Student: The target is an acyl carrier protein from Paenibacillus: MVLNRAAITNTITEMIKQGVIHQTAFGEDEDLRELGFHSIAIITLMVNIESRYEIEYDDDELLLSNFSTVTGIVDGIIRKLEQRGRM

The starting minibinder is: SKREEARELINRILYPNPSASYEEMMSLFEKLVEVGRELGVDIDVTEEEKELVRDLFKHYFGGAPMDEESLDKAVRILHPVIKAVLKELAQ

Predicted complex (target, then binder):
Amino acid sequence: MVLNRAAITNTITEMIKQGVIHQTAFGEDEDLRELGFHSIAIITLMVNIESRYEIEYDDDELLLSNFSTVTGIVDGIIRKLEQRGRM
Amino acid sequence: SKREEARELINRILYPNPSASYEEMMSLFEKLVEVGRELGVDIDVTEEEKELVRDLFKHYFGGAPMDEESLDKAVRILHPVIKAVLKELAQ
């Protein structure tokens, strides 16, 4: 499987915009919690990511700091997809 | 059906009405646990863990302060319950 970081980034950005943030643009390294994206909205994102990419977050990955930026979220997705792809 | 009820409860929790109260949200969570158990999902949530979920809803809907450790703990309670029920519904 060829992983496309730009496509994943666009998908995650759109999920965040549809959730709770009505800001039209934000950087990949901006702290999403300062933009109003926190707690339940992050859980909704976790669930949607797990469904979209057919991955499962481990308990030790369920830390809000792991979901504070688009970059961090995308890095985590790519890492889990690469682990799955090696099997 | 119970399966349709479970899907509706999850949707209302994950996409809550902006005007919902934390009491309403807590009722949805408790009902989800009940319905999930009736569907055969092994859900074990203690009273202490329910209090953390209640604190999460108070934080989200009322702006009540909540430290990051408590937020992480609440996420680790709420997310697995939702996922366990979703897995049952996917079968």

Tutor: All structures and outcomes here are computed from modelled interfaces, not measured.

Student: Tell me whether V75Q affects binding.

Tutor: It seems to: predicted binding weakens sharply. The binder's Val75, in helix 4, rests against the target's Ile43, Met46 and Leu64. Glutamine keeps Ile43 and reaches Ser39 but loses the others. A polar amide probably suits this greasy patch poorly.

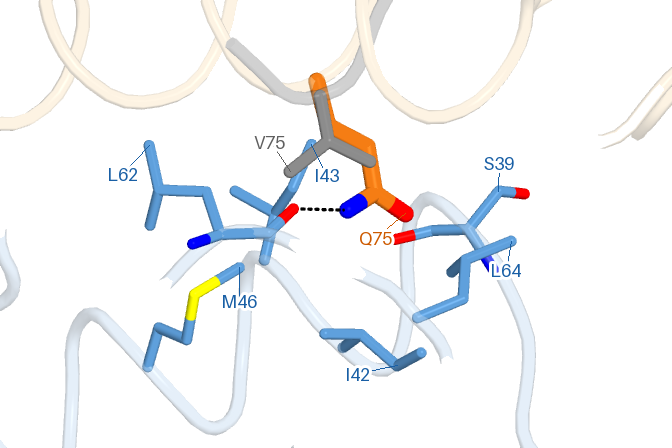
V75Q near the target's Ile43, Met46 and Leu64, with the old side chain gray, the new one orange and target residues blue. Throughout, dashed lines are the polar contacts of just the one model drawn; the text follows the consensus of the predictions, so the two can differ.

Student: Any binding benefit from E68K, L71V and V75A together?

Tutor: None; they are a large predicted liability. In helix 4, Lys68 replaces a salt bridge to the target's Arg33 with a like charge. Val71 still touches the target's Leu64, but Ala75 loses Met46. Repulsion and thinner packing could both contribute.

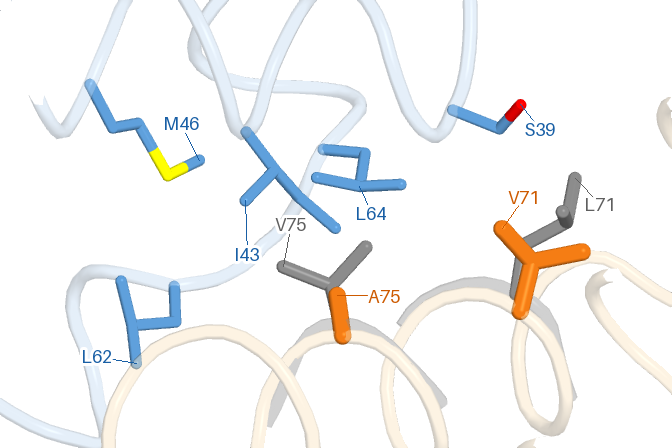
V75A and L71V near the target's Ile43, Met46 and Leu64.

Student: Do H59N, R76N and L86H strengthen binding?

Tutor: No, predicted binding gets weaker. The binder's Arg76 hydrogen-bonds to the backbone of the target's Asp59, whereas the shorter asparagine bonds to that of Leu62. Binder Asn59 gives up a marginal contact, and His86 settles against the target's Val47. This round cannot separate their effects.

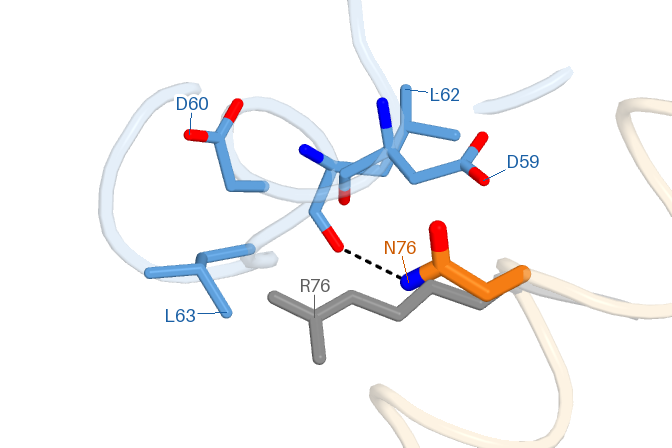
R76N near the target's Asp59 and Leu62.

Student: Would R76I tighten or loosen the grip?

Tutor: Loosen it, in the prediction. Isoleucine still leans on the target's Leu62 but cannot hydrogen-bond to the Asp59 backbone, suggesting that this bond matters.

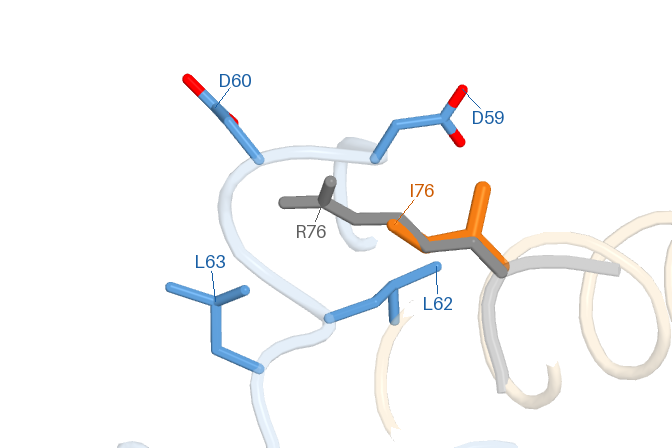
R76I near the target's Asp59 and Leu62.

Student: Characterise the effect of Y60D.

Tutor: Favourable: predicted binding improves. Tyr60, in the binder's helix 3, lies against the target's His38 and Ile40. Aspartate instead hydrogen-bonds to the Ser39 side chain and the backbone of Ser39 and Ile40. These begin a target helix, where exposed backbone NH groups probably welcome a carboxylate. The binder's Pro16 and Leu56 also gain contact with Ile40. Y60D joins the baseline.

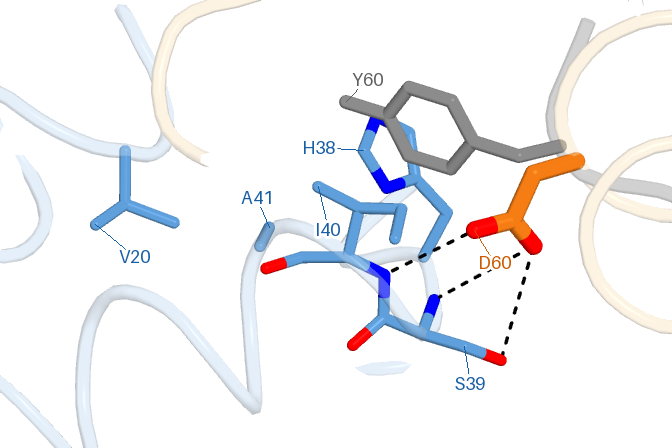
Y60D near the target's His38, Ser39 and Ile40.

Student: Tell me whether D60L, E68Y and H79N affect binding.

Tutor: They seem to: modelled binding falls steeply. Leu60 cannot make aspartate's hydrogen bonds, and Tyr68 trades the salt bridge with the target's Arg33 for contact with Leu64. In helix 4, Asn79 loses histidine's hydrogen bond to the target's Glu50. Any of these losses might be responsible.

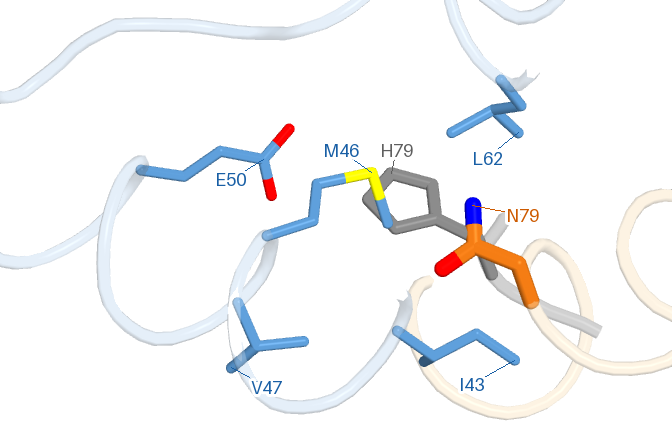
H79N near the target's Met46, Glu50 and Leu62.

Student: Any benefit from I13V, H79I and L86I?

Tutor: None; the predicted cost is large. Binder positions 13 and 86 only graze the target before and after. Ile79 packs against the target's Ile43, Met46 and Leu62 but cannot bond to Glu50. That makes it the likeliest cause, although several binder contacts with the target's Ile40 also disappear.

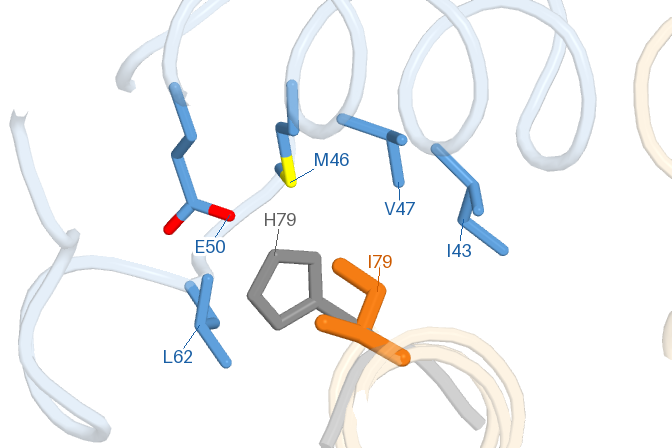
H79I near the target's Ile43, Met46, Glu50 and Leu62.

Student: Does H79N alone strengthen binding?

Tutor: No, predicted binding gets much weaker. Asparagine touches only the target's Ile43, losing Met46, Leu62 and the bond to Glu50. The binder's Val75 also slips off the target's Met46 and Leu64. Histidine apparently combines a ring for packing with a well-placed hydrogen bond donor.

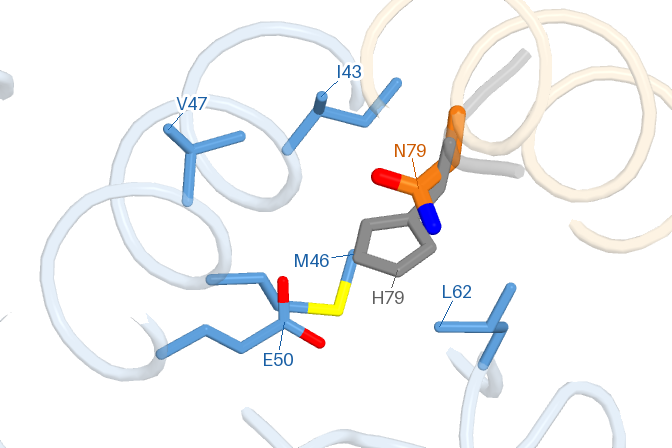
H79N near the target's Ile43, Met46, Glu50 and Leu62.

Student: Would D72N tighten or loosen the grip?

Tutor: Neither, the prediction suggests. Both side chains, in helix 4, touch the target's Leu63 and hydrogen-bond to the Leu64 backbone, so the charge seems dispensable. The baseline keeps Asp72.

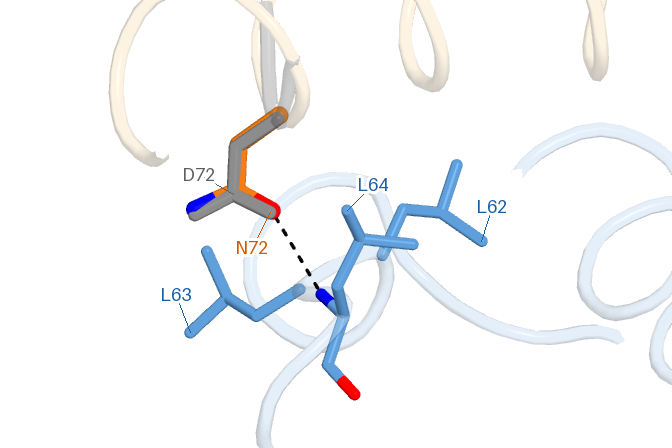
D72N near the target's Leu63 and Leu64.

Student: Characterise the effect of L56I, D72E and H79F.

Tutor: Unfavourable: predicted binding suffers. Ile56 loses the target's Ile40, while Glu72 preserves the bond to the Leu64 backbone. Phe79 packs broadly, including against the target's Val47, but cannot bond to Glu50. Extra packing evidently fails to cover the combined losses.

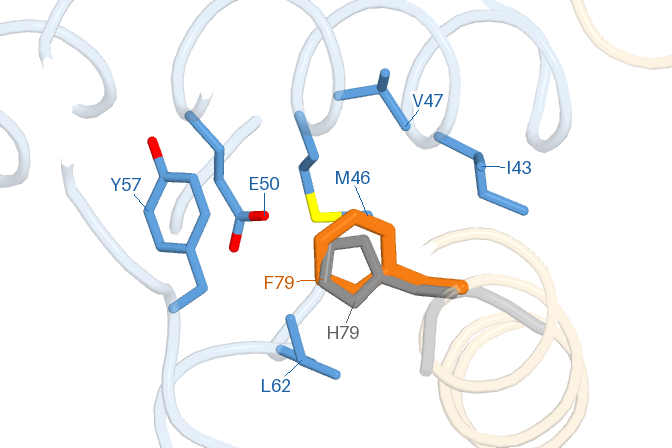
H79F near the target's Met46, Val47, Glu50 and Leu62.

Student: Tell me whether L71I, V75D and K83Y affect binding.

Tutor: They seem to: computed binding is far weaker. Ile71 leaves the target's Leu64, and Asp75 abandons the hydrophobic patch to bond with Ser39. Tyr83, further along helix 4, exchanges a salt bridge to the target's Glu50 for hydrogen bonds and wider packing. A charge at 75 is a plausible culprit, though not isolated here.

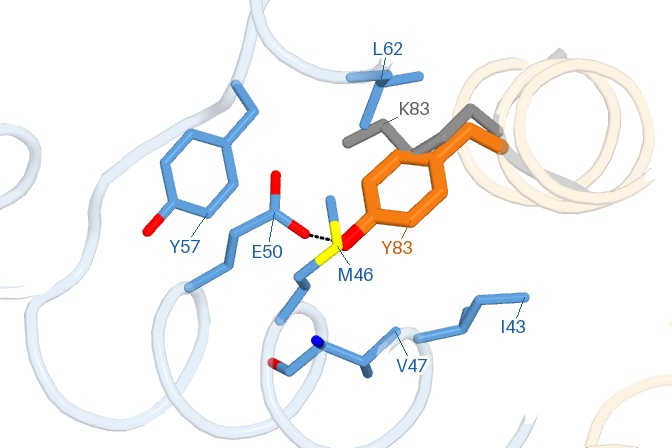
K83Y near the target's Val47, Glu50 and Leu62, with the old binder laid onto the new pose.

Student: Any benefit from L14Y, L56W and K87A?

Tutor: None; predicted binding drops heavily. Leu14, in helix 1, touches the target's Thr44 and Val47 and bonds to Thr44 through its backbone. Tyrosine shifts toward Ala41, losing that bond and Val47, and the binder's Tyr15 loses its contacts too. Trp56 adds the target's Ile43, while Ala87 forfeits a salt bridge to Glu56. The bulkier rings may displace the binder.

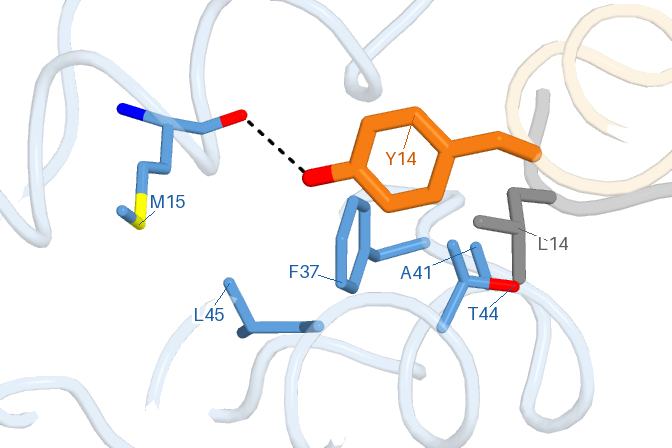
L14Y near the target's Ala41 and Thr44, with the old binder laid onto the new pose.

Student: Do I13L, R76Q and L78F strengthen binding?

Tutor: No, predicted binding stays about the same. Gln76 keeps the bond to the target's Asp59 backbone, which may explain why it is tolerated where isoleucine is not. Phe78 touches the target's Ile40 as well as Ile43, and Leu13 remains peripheral. None is carried forward.

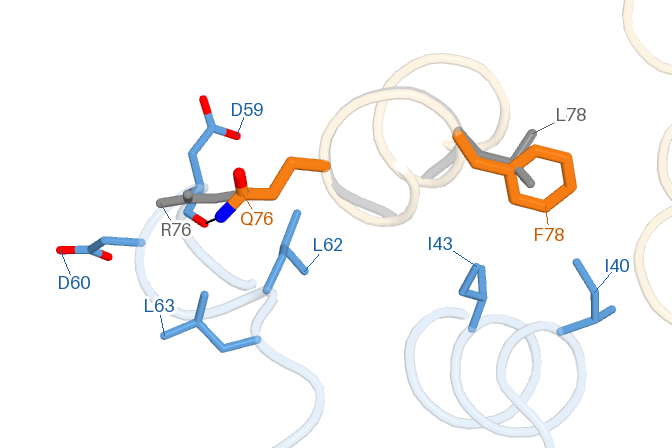
R76Q and L78F near the target's Ile40, Ile43, Asp59 and Leu62.

Student: Would E38S, D72N and P80N tighten or loosen the grip?

Tutor: Tighten it, as modelled. Asn80 hydrogen-bonds to the target's Asp59, where proline has no lasting contact, and removing proline may also steady helix 4. Asn72 keeps aspartate's contacts, and binder position 38, in helix 2, stays off the interface. Since D72N alone is neutral, P80N is an attractive explanation, but it is never tested separately. All three enter the baseline.

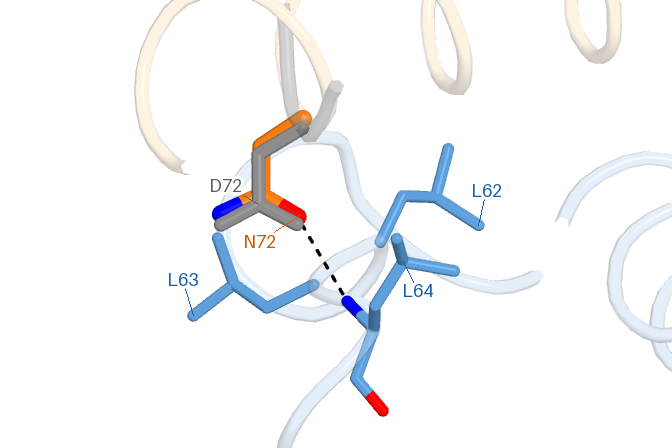
D72N near the target's Leu63 and Leu64.

Student: Characterise the effect of R76E, H79Y and K83M.

Tutor: Strongly unfavourable for predicted binding. Glu76 loses its backbone bond and puts negative charge beside the target's Asp59. Tyr79 and Met83 reach the target's Val47 but surrender the hydrogen bond and salt bridge to Glu50. Together they probably leave these acidic residues poorly partnered.

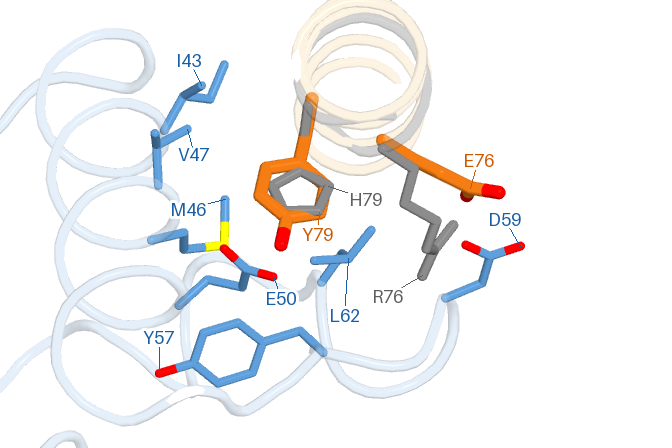
H79Y and R76E near the target's Glu50, Asp59 and Leu62.

Student: Tell me whether Y15F, S19D and A20P affect binding.

Tutor: They don't appear to, in the predictions. All lie in a binder loop, where positions 19 and 20 make no persistent target contact. Phe15 stays on the target's Thr44 but loses the hydrogen bond to Asn48, which therefore looks expendable in this combination. The baseline stands.

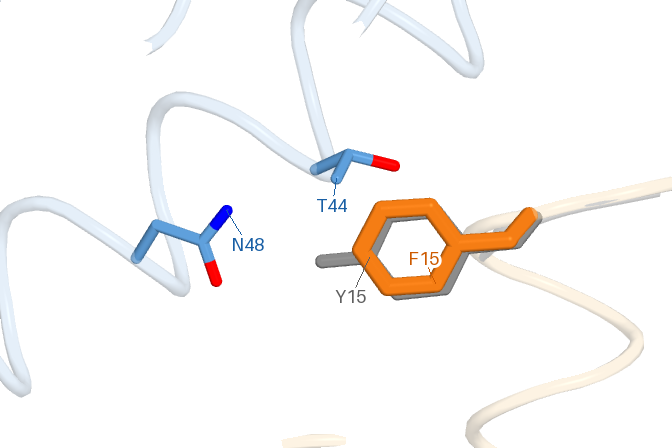
Y15F near the target's Thr44 and Asn48.

Student: Any benefit from V75I?

Tutor: No benefit or harm is predicted. Isoleucine keeps the target's Ile43, Met46 and Leu64 and adds Ser39. Either branched hydrophobic side chain seems to fill the patch adequately, and valine stays.

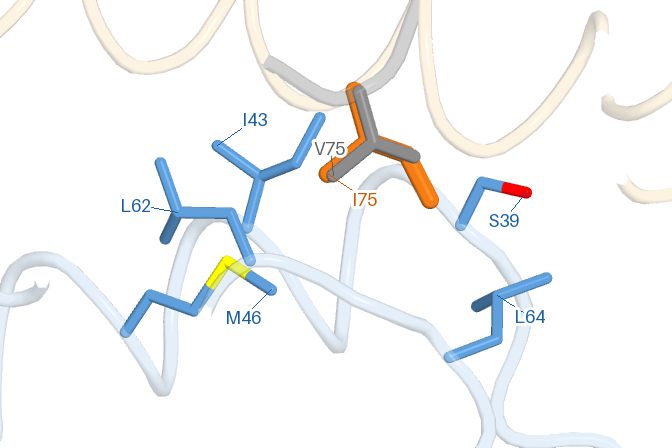
V75I near the target's Ser39, Ile43, Met46 and Leu64.

Student: Does N72M strengthen binding?

Tutor: No, it is expected to get far weaker. Methionine touches the target's Leu63 and Leu64 but loses the backbone hydrogen bond that aspartate, asparagine and glutamate all make. Nearby, the binder's Leu71 and Val75 lose packing. That bond may hold this end of helix 4 in place.

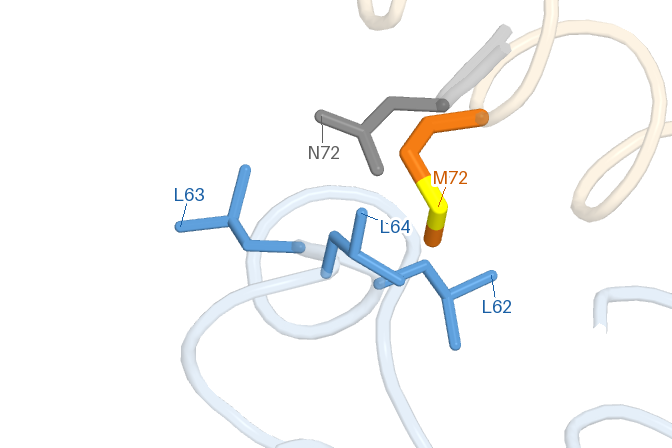
N72M near the target's Leu63 and Leu64.

Student: Would I13Y tighten or loosen the grip?

Tutor: Loosen it considerably, by prediction. Ile13, in helix 1, only brushes the target's Ile40. Tyr13 gains a bond through its backbone to the target's Thr44, but the binder's Tyr15 loses Thr44 and Asn48, and Pro16 loses Ile40. The ring may disturb the adjoining loop, though the contacts alone don't explain so large a drop.

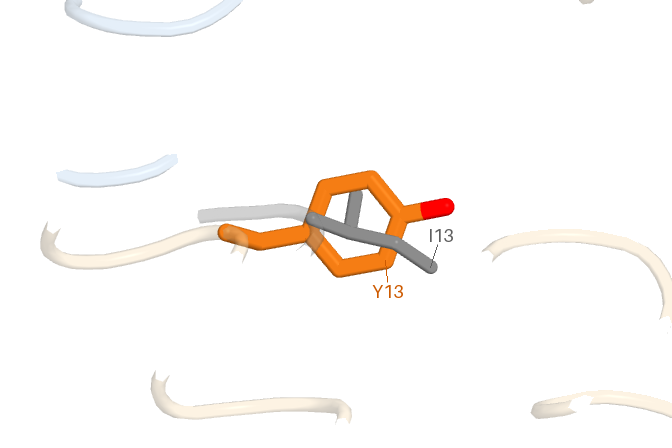
I13Y, with no target residue close enough to be drawn.

Student: Which design comes out best?

Tutor: The one carrying E38S, Y60D, D72N and P80N, which has a confidently modelled interface and better predicted binding than the start: SKREEARELINRILYPNPSASYEEMMSLFEKLVEVGRSLGVDIDVTEEEKELVRDLFKHDFGGAPMDEESLNKAVRILHNVIKAVLKELAQ

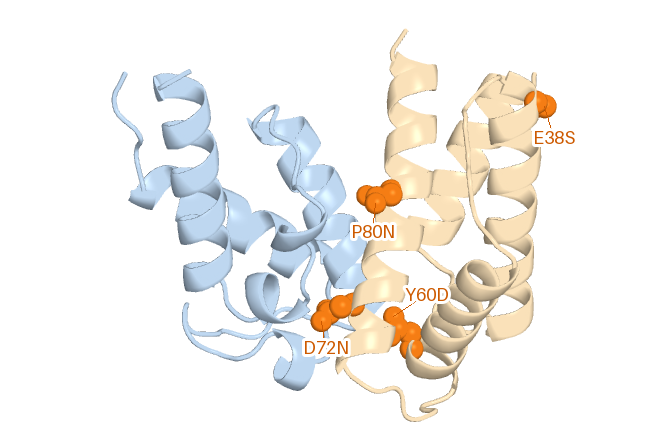
The final complex, with the target pale blue, the binder pale orange and side chains that differ from the start as orange spheres.

Student: What does this target want from a binder?

Tutor: The predictions favour hydrophobic packing anchored by well-placed polar groups, mostly from helix 4. Binder position 75 suits valine or isoleucine against the target's Ile43, Met46 and Leu64. Position 79 favours histidine, which packs while bonding to the target's Glu50; every design replacing it fares worse.

The target's backbone offers further anchors: Ser39 and Ile40 for an aspartate at binder position 60, Leu64 for asparagine or aspartate at 72, and Asp59 for arginine or perhaps glutamine at 76. Evidence from combined substitutions more tentatively supports Asn80, Leu14 and the salt bridges from the binder's Glu68, Lys83 and Lys87.

The predictions discourage polar side chains at 75, a bulky ring at 13, like charges beside the target's Arg33 or Asp59, and trading the anchoring hydrogen bonds for hydrophobic contact.